Target, the damage-inducible protein DinB from Spirochaetota: MKLVLQRLAEYNDQAATAMLNIIAAAPADLASQDVGVYFKSIDGITEHMAWAIALWLQRYASFGSYACLAGQAIISADLQALRATIKGDRAKTIALLRETGALLSRFVAELPESEFERRVRYRSTNGQELERTLWHTIFQVLNHGTHHRGEISAILDQHGIANDFNSFVSYVS

Starting design, a 78-residue minibinder: SREELRRLYDEFMDFANENYPFIEDPTEESQEIISRARRIYLDGSDDEEGIREQIREIRRLFRELRRLHREANGAASR

Predicted complex (target, then binder):
């Protein structure tokens, strides 16, 4: 279990980096264009991806004492203020997604095998008290990244921009 | 007008994205409201009467979604 999630976290970080490089090289107004998807644009999806990992990293820091998370600025940040800070700021969004992806990968790599089956409790963004198995939440965050990279890849394809960041085996082979 | 419809939809989706992000398990009721509003907007209309109907329906759905959010978080004021 740990090895699979560790490889998936490495992929999540590296694939996001490749995606962000392509976005940075694309015409700037393409990434801000509202294309009718849930988060509106490539920029909107990217902002959401970065915020979602930040949210989960704060939850993970609350579940136990993990050295890689201790003292990281992102762990004590006000998430609502963070959202406002990155909104409409591509450079800050890229930096946040890079930071959170790298930290998530480090967290998974350093998480003891015995912790993966531990039950954790947290409050959802809509106020529900939830109890989950820790590795399920880790898989959800990583799968969420893959989902939104697929969404961005499709938008890039529609505009004729070559992209190749969605092949897991290319990153772990 | 179409501009009014767009601003209303943007406000709705901003609220939905903040309070019901994809990464959480949304309730069936909130998911249905959000999906319905998105379908109404994306299906579109080319005439003024159709646009006014879209505005009315999305306003109704927005009120419902705000009500659900308030009930989930108690007596929070706006």
């Amino acid at each position: 279990m740990k090895l699979v999630l560790q490889r998936l976290a490495e992929y999540n970080d590296q694939a996001a980096t490749a995606m962000l490089n392509i976005i940075a090289a694309a015409p700037a107004d393409l990434a801000s264009q509202d294309v009718g998807v849930y988060f509106k644009s490539i920029d909107g999806i990217t902002e959401h991806m970065a915020w979602a990992i930040a949210l989960w990293l704060q939850r993970y820091a609350s579940f136990g004492s993990y050295a890689c998370l201790a003292g990281q600025a992102i762990i004590s940040a006000d998430l609502q203020a963070l959202r406002a800070t990155i909104k409409g700021d591509r450079a800050k969004t890229i930096a946040l997604l890079r930071e959170t992806g790298a930290l998530l990968s480090r967290f998974v790599a350093e998480l003891p095998e015995s912790e993966f089956e531990r039950r954790v409790r947290y409050r959802s963004t809509n106020g529900q008290e939830l109890e989950r198995t820790l590795w399920h939440t880790i898989f959800q965050v990583l799968n969420h990244g893959t989902h939104h990279r697929g969404e961005i890849s499709a938008i890039l394809d529609q505009h004729g921009i070559a992209n190749d960041f969605n092949s897991f085996v290319s990153y772990v082979s | 007008s179409r501009e009014e419809l767009r601003r209303l939809y943007d406000e709705f989706m901003d609220f939905a994205n903040e309070n019901y992000p994809f990464i959480e398990d949304p309730t069936e009721e909130s998911q249905e409201i959000i999906s319905r509003a998105r379908r109404i907007y994306l299906d579109g209309s080319d005439d003024e009467e159709g646009i006014r109907e879209q505005i009315r329906e999305i306003r109704r759905l927005f009120r419902e979604l705000r009500r659900l959010h308030r009930e989930a978080n108690g007596a929070a004021s706006r």

The site combines a target loop (G36 to K40), helical residues such as W51, R59 and R83, and a strand-and-loop stretch from Y122 to R132. The binder meets it with its first two helices and the loop between them. All structures and binding effects here come from computation, not experiment. Each variant is made from, and compared with, the working design, meaning the best so far.

## Variant 1

Q: What happens with M to F at position 13, D to I at 14 and N to F at 73?

A: Predicted binding is reduced, and the variant has no reliable pose. In the starting design, binder M13 rests against target Y38, D14 forms salt bridges with target K40 and K87, and N73 only grazes the target. Isoleucine cannot pair with lysines, a plausible cost, though the swaps cannot be separated.

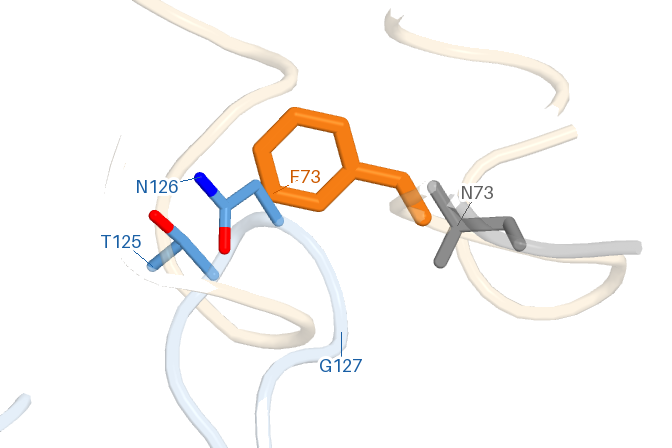
N to F at position 73 by target T125, N126 and G127, overlaid on the earlier pose, with the old side chain gray, the new orange and target residues blue. Throughout, dashed lines are the polar contacts of just the one model drawn; the description keeps to bonds found in a majority of the models.

## Variant 2

Q: How about N to D at position 17, F to L at 22 and E to R at 24?

A: The modelled interaction gets weaker, with no trustworthy placement. Binder N17 and F22 both lie against target Y38 and F39, while E24 pairs with target R59. The swaps put a charge beside aromatic rings, remove a ring and bring a positive group toward arginine. Any of these could hurt.

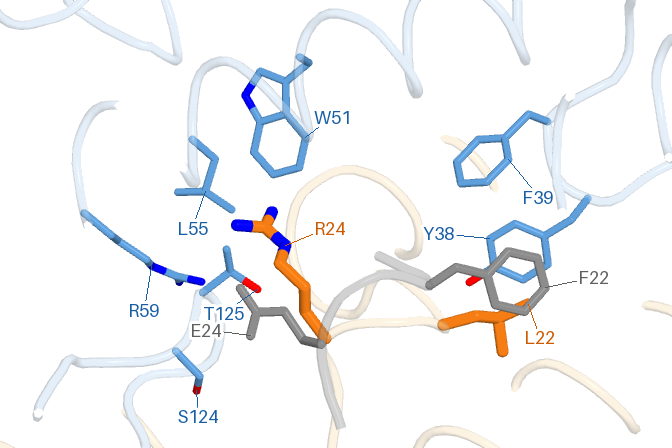
The swaps at 22 and 24, overlaid on the earlier pose, near target Y38, F39 and R59.

## Variant 3

Q: What follows from E to N at position 24, D to Q at 25 and N to Q at 73?

A: This is expected to be a weaker binder, and its pose is uncertain. Binder E24 and D25 form salt bridges with target R59 and R132. Amides can hydrogen-bond but carry no charge, so losing these pairs seems likelier to matter than lengthening peripheral N73.

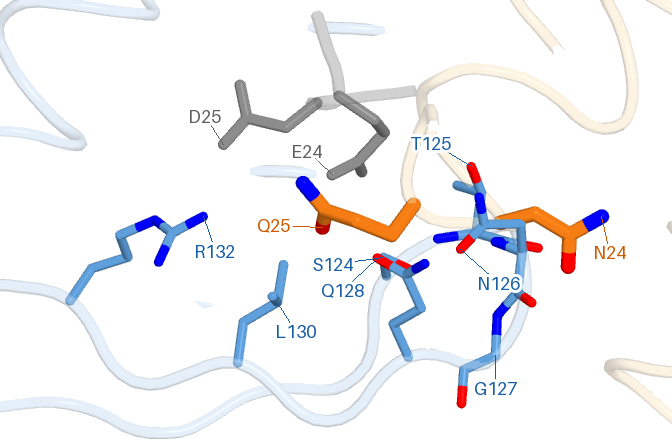
The swaps at 24 and 25, overlaid on the earlier pose, near target S124, T125 and R132.

## Variant 4

Q: What about E to I at position 18, I to S at 23 and A to E at 72?

A: Predicted binding falls, and no dependable pose emerges. Binder E18 lies against target R83, I23 nestles among target A52, W56, Q140 and H144, and A72 sits at the fringe. Removing an acid beside arginine or shrinking a hydrophobic contact might be responsible, but neither is tested alone.

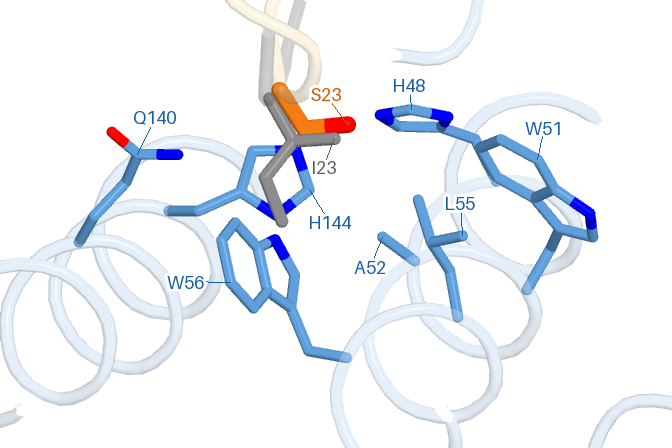
I to S at position 23, overlaid on the earlier pose, near target A52, W56, Q140 and H144.

## Variant 5

Q: How does the design fare with L to A at position 5, N to P at 17 and I to L at 34?

A: The modelled interaction weakens, leaving the placement in doubt. Binder N17 and I34 both touch target Y38, and N17's backbone hydrogen-bonds to target R83. Proline lacks a backbone NH and may distort the first helix. L5 has no lasting target contact, though trimming it could loosen the fold.

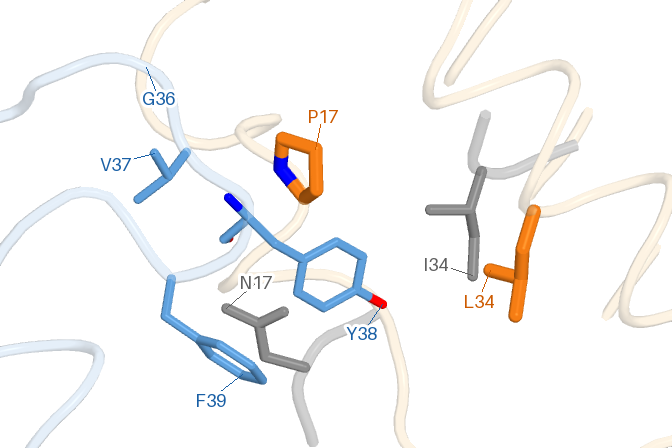
The swaps at 17 and 34, overlaid on the earlier pose, near target Y38 and F39.

## Variant 6

Q: What comes of D to E at position 10, N to H at 19 and P to W at 21?

A: A weaker binder is expected, again without a settled pose. Binder D10 pairs with target K40, N19 skims target T125 and N126, and P21 fits against target W51 and T125. Tryptophan is much bulkier than proline and frees the backbone, so it may disrupt the loop's fit.

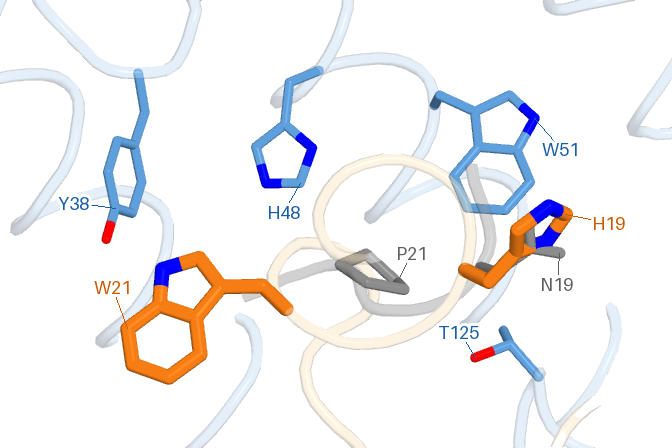
The swaps at 19 and 21 with target Y38, H48, W51 and T125.

## Variant 7

Q: What does N to V at position 73 do alone?

A: Predicted binding is essentially unchanged, so the starting design remains the working design. Binder N73, in the third helix, only brushes target N126 and G127, and valine makes no persistent contact. The asparagine apparently contributes little.

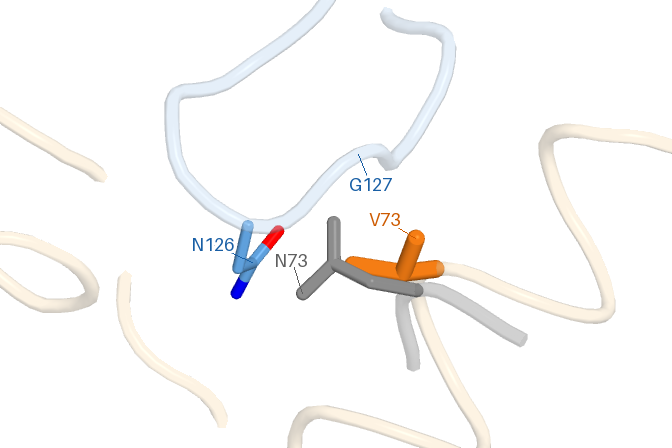
N to V at position 73 beside target N126 and G127.

## Variant 8

Q: What happens with E to Q at position 18, I to V at 33 and L to H at 42?

A: The modelled interaction gets stronger, and this becomes the working design. Binder L42 hardly reaches target G36, whereas histidine's polar ring sits against it and hydrogen-bonds to its backbone. Q18 keeps the backbone bond to target R83, and position 33 stays off the interface.

Elsewhere, binder N17 gains a bond to target Y38's backbone, while D14, F22 and I23 lose contact with target K87, Y38 and W56, respectively. The new hydrogen bonds may outweigh those losses, but no single swap can be credited.

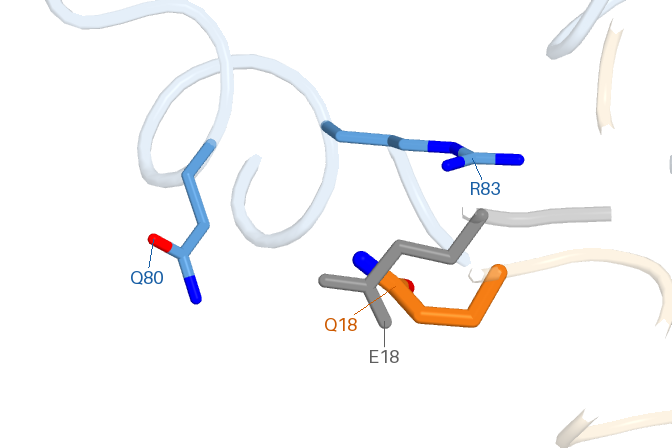
E to Q at position 18 beside target Q80 and R83.

## Variant 9

Q: What does P to K at position 26 do alone?

A: Predicted binding is greatly improved, and the swap is carried forward. Binder P26 has no regular target contact, and lysine only grazes target Y38. The gains appear next door: binder E24 now hydrogen-bonds to target Y122 and lies against L130, while binder D25 bonds to target N126's backbone. Removing proline's constraint probably lets the loop settle against this stretch.

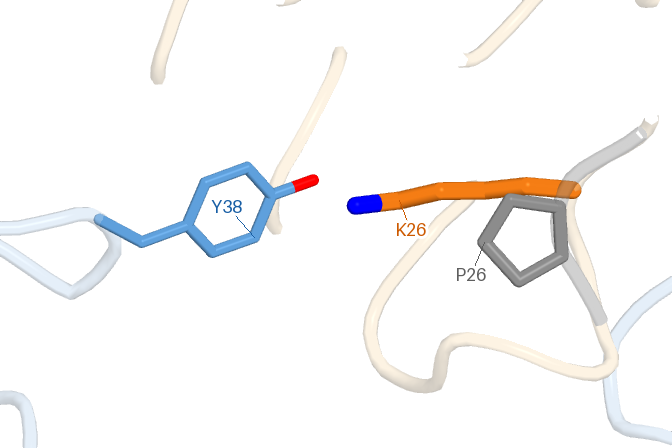
P to K at position 26 beside target Y38.

## Variant 10

Q: How about S to L at position 1, E to P at 28 and N to I at 73?

A: The modelled interaction holds about level, and the swaps are not kept. Binder positions 1 and 28 stay clear of the target, and isoleucine at 73 skims target N126 just as asparagine does.

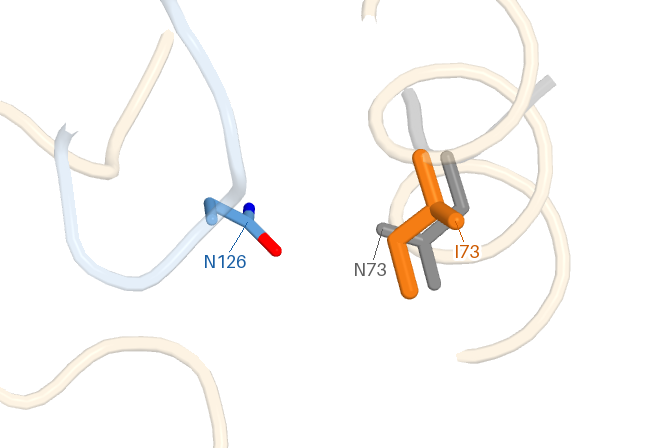
N to I at position 73 beside target N126.

## Variant 11

Q: What follows from L to A at position 8, E to A at 49 and N to I at 73?

A: This is expected to be a much weaker binder. Neither binder position 8 nor 49 holds a target contact, and 73 still brushes target N126, yet binder E24 loses its hold on target Y122, S124 and L130. Since I73 is tolerated in variant 10, the alanines are the likelier cause, perhaps by unsettling the helical bundle that supports the loop.

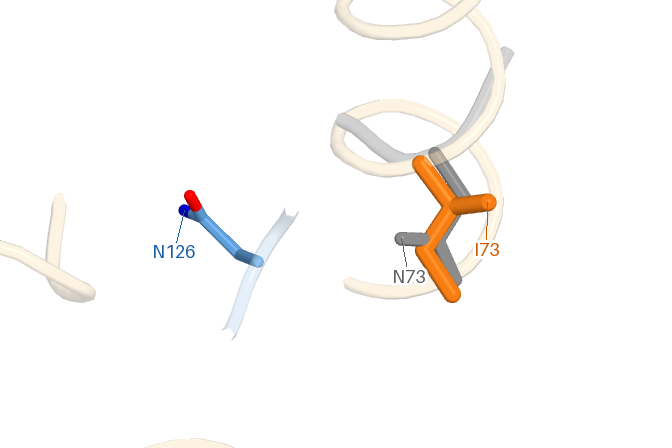
Target N126 with the N to I swap at position 73.

## Variant 12

Q: What about D to N at position 10, M to W at 13 and D to E at 14?

A: Predicted binding drops sharply, although several new contacts look attractive. Binder N10 removes a like-charge clash with target D34 and hydrogen-bonds to target K40. Binder W13 spreads across target Y38, F39 and K40 and bonds to Y38's backbone, while the acid at 14 switches from target K40 to K87.

Binder N17 and H69 gain bonds to target R83 and N126, but A16 and N17 lose their grip on target Y38. The large indole may displace the helix from a better fit.

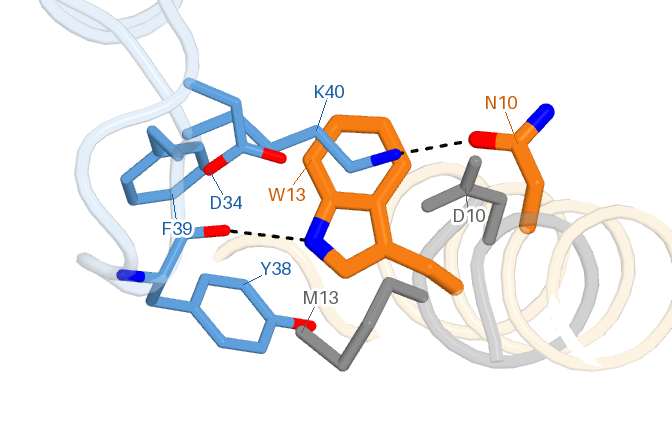
The swaps at 10 and 13 with target D34, Y38, F39 and K40.

## Variant 13

Q: What comes of D to L at position 14, Y to F at 20 and R to Q at 38?

A: The modelled interaction gets far weaker, with no reliable pose. Leucine cannot keep binder D14's salt bridge to target K40. Glutamine may be too short to replace binder R38, which bonds to target G36's backbone and lies along target Y38. Binder Y20 bonds to that tyrosine through its backbone, which phenylalanine could in principle still do.

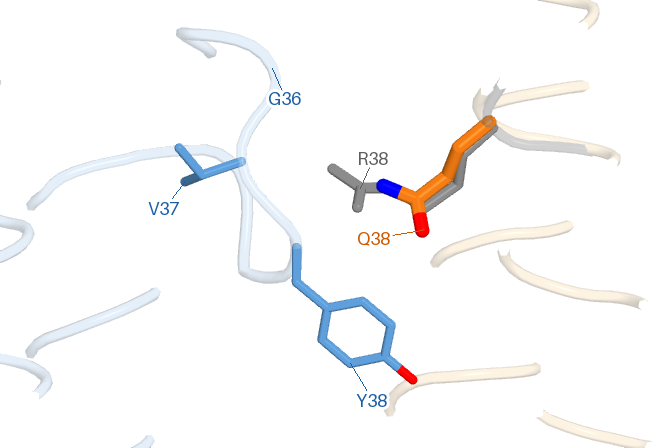
R to Q at position 38, overlaid on the earlier pose, near target G36, V37 and Y38.

## Variant 14

Q: How does the design fare with P to W at position 21, F to M at 22 and R to H at 38?

A: A much weaker binder is expected, and its placement is uncertain. In the working design, binder P21 meets target W51 and T125, and F22 now sits among target H48, W51, A52, L55 and T125. Tryptophan may crowd this patch, methionine lacks the flat ring, and histidine lacks arginine's reach toward target G36. Their shares of the loss are unknown.

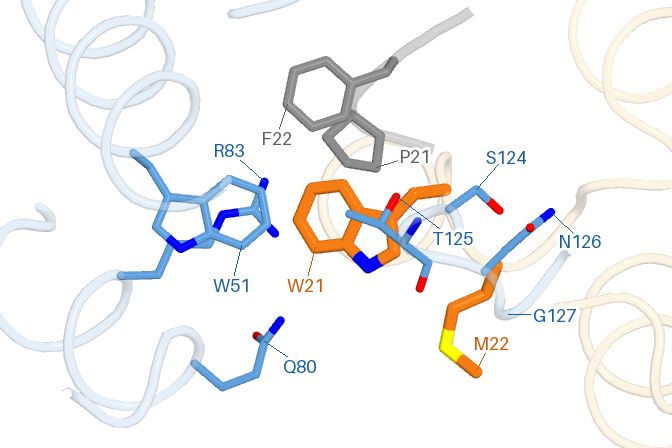
The swaps at 21 and 22, overlaid on the earlier pose, near target W51 and T125.

## Variant 15

Q: What happens with I to A at position 23, R to E at 60 and N to I at 73?

A: Predicted binding is improved, and all three swaps are kept. By now binder I23 has no stable target contact, and neither does its replacement. Position 60 is also off the interface, and 73 still grazes target N126. These contacts do not explain the gain.

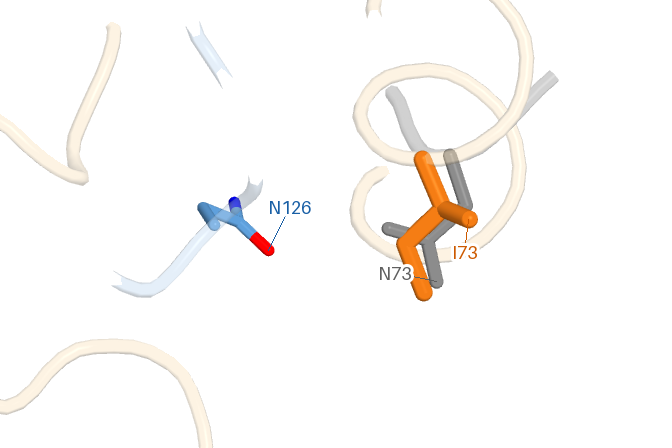
The swap of N to I at position 73, with target N126.

## What the predictions favor

The best design overall is variant 15, which also carries the swaps from variants 8 and 9. It has a confidently modelled interface and is expected to bind far more strongly than the start.

Final design: SREELRRLYDEFMDFANQNYPFAEDKTEESQEVISRARRIYHDGSDDEEGIREQIREIRELFRELRRLHREAIGAASR

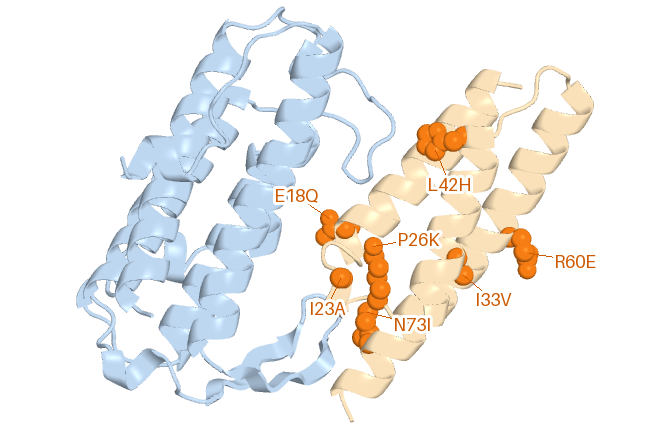
The final complex, with the target pale blue, the binder pale orange and side chains that differ from the start as orange spheres.

Around target G36 to K40, the predictions favor binder acids D10 and D14 facing the lysine, M13, N17 and R38 against the tyrosine, and H42 by the glycine. Hydrogen bonds from binder A16, N17 and Y20 also hold that tyrosine. Polar Q18 suits target Q80 and R83.

In the binder's loop, they favor compact P21 against target W51, aromatic F22 among target H48, W51, A52, L55 and H144, and acids at 24 and 25. Binder E24 engages target Y122 and R132, while D25 bonds to target T125 and N126. Lysine beats proline at 26, the only gain traced to one swap.

Changes to avoid include bulky rings at binder positions 13 and 21, loss of the acids at 14 and 24, replacement of N17, F22 or R38, and trimming helix leucines to alanine. Each is tried only alongside other swaps, so these are cautions rather than isolated effects.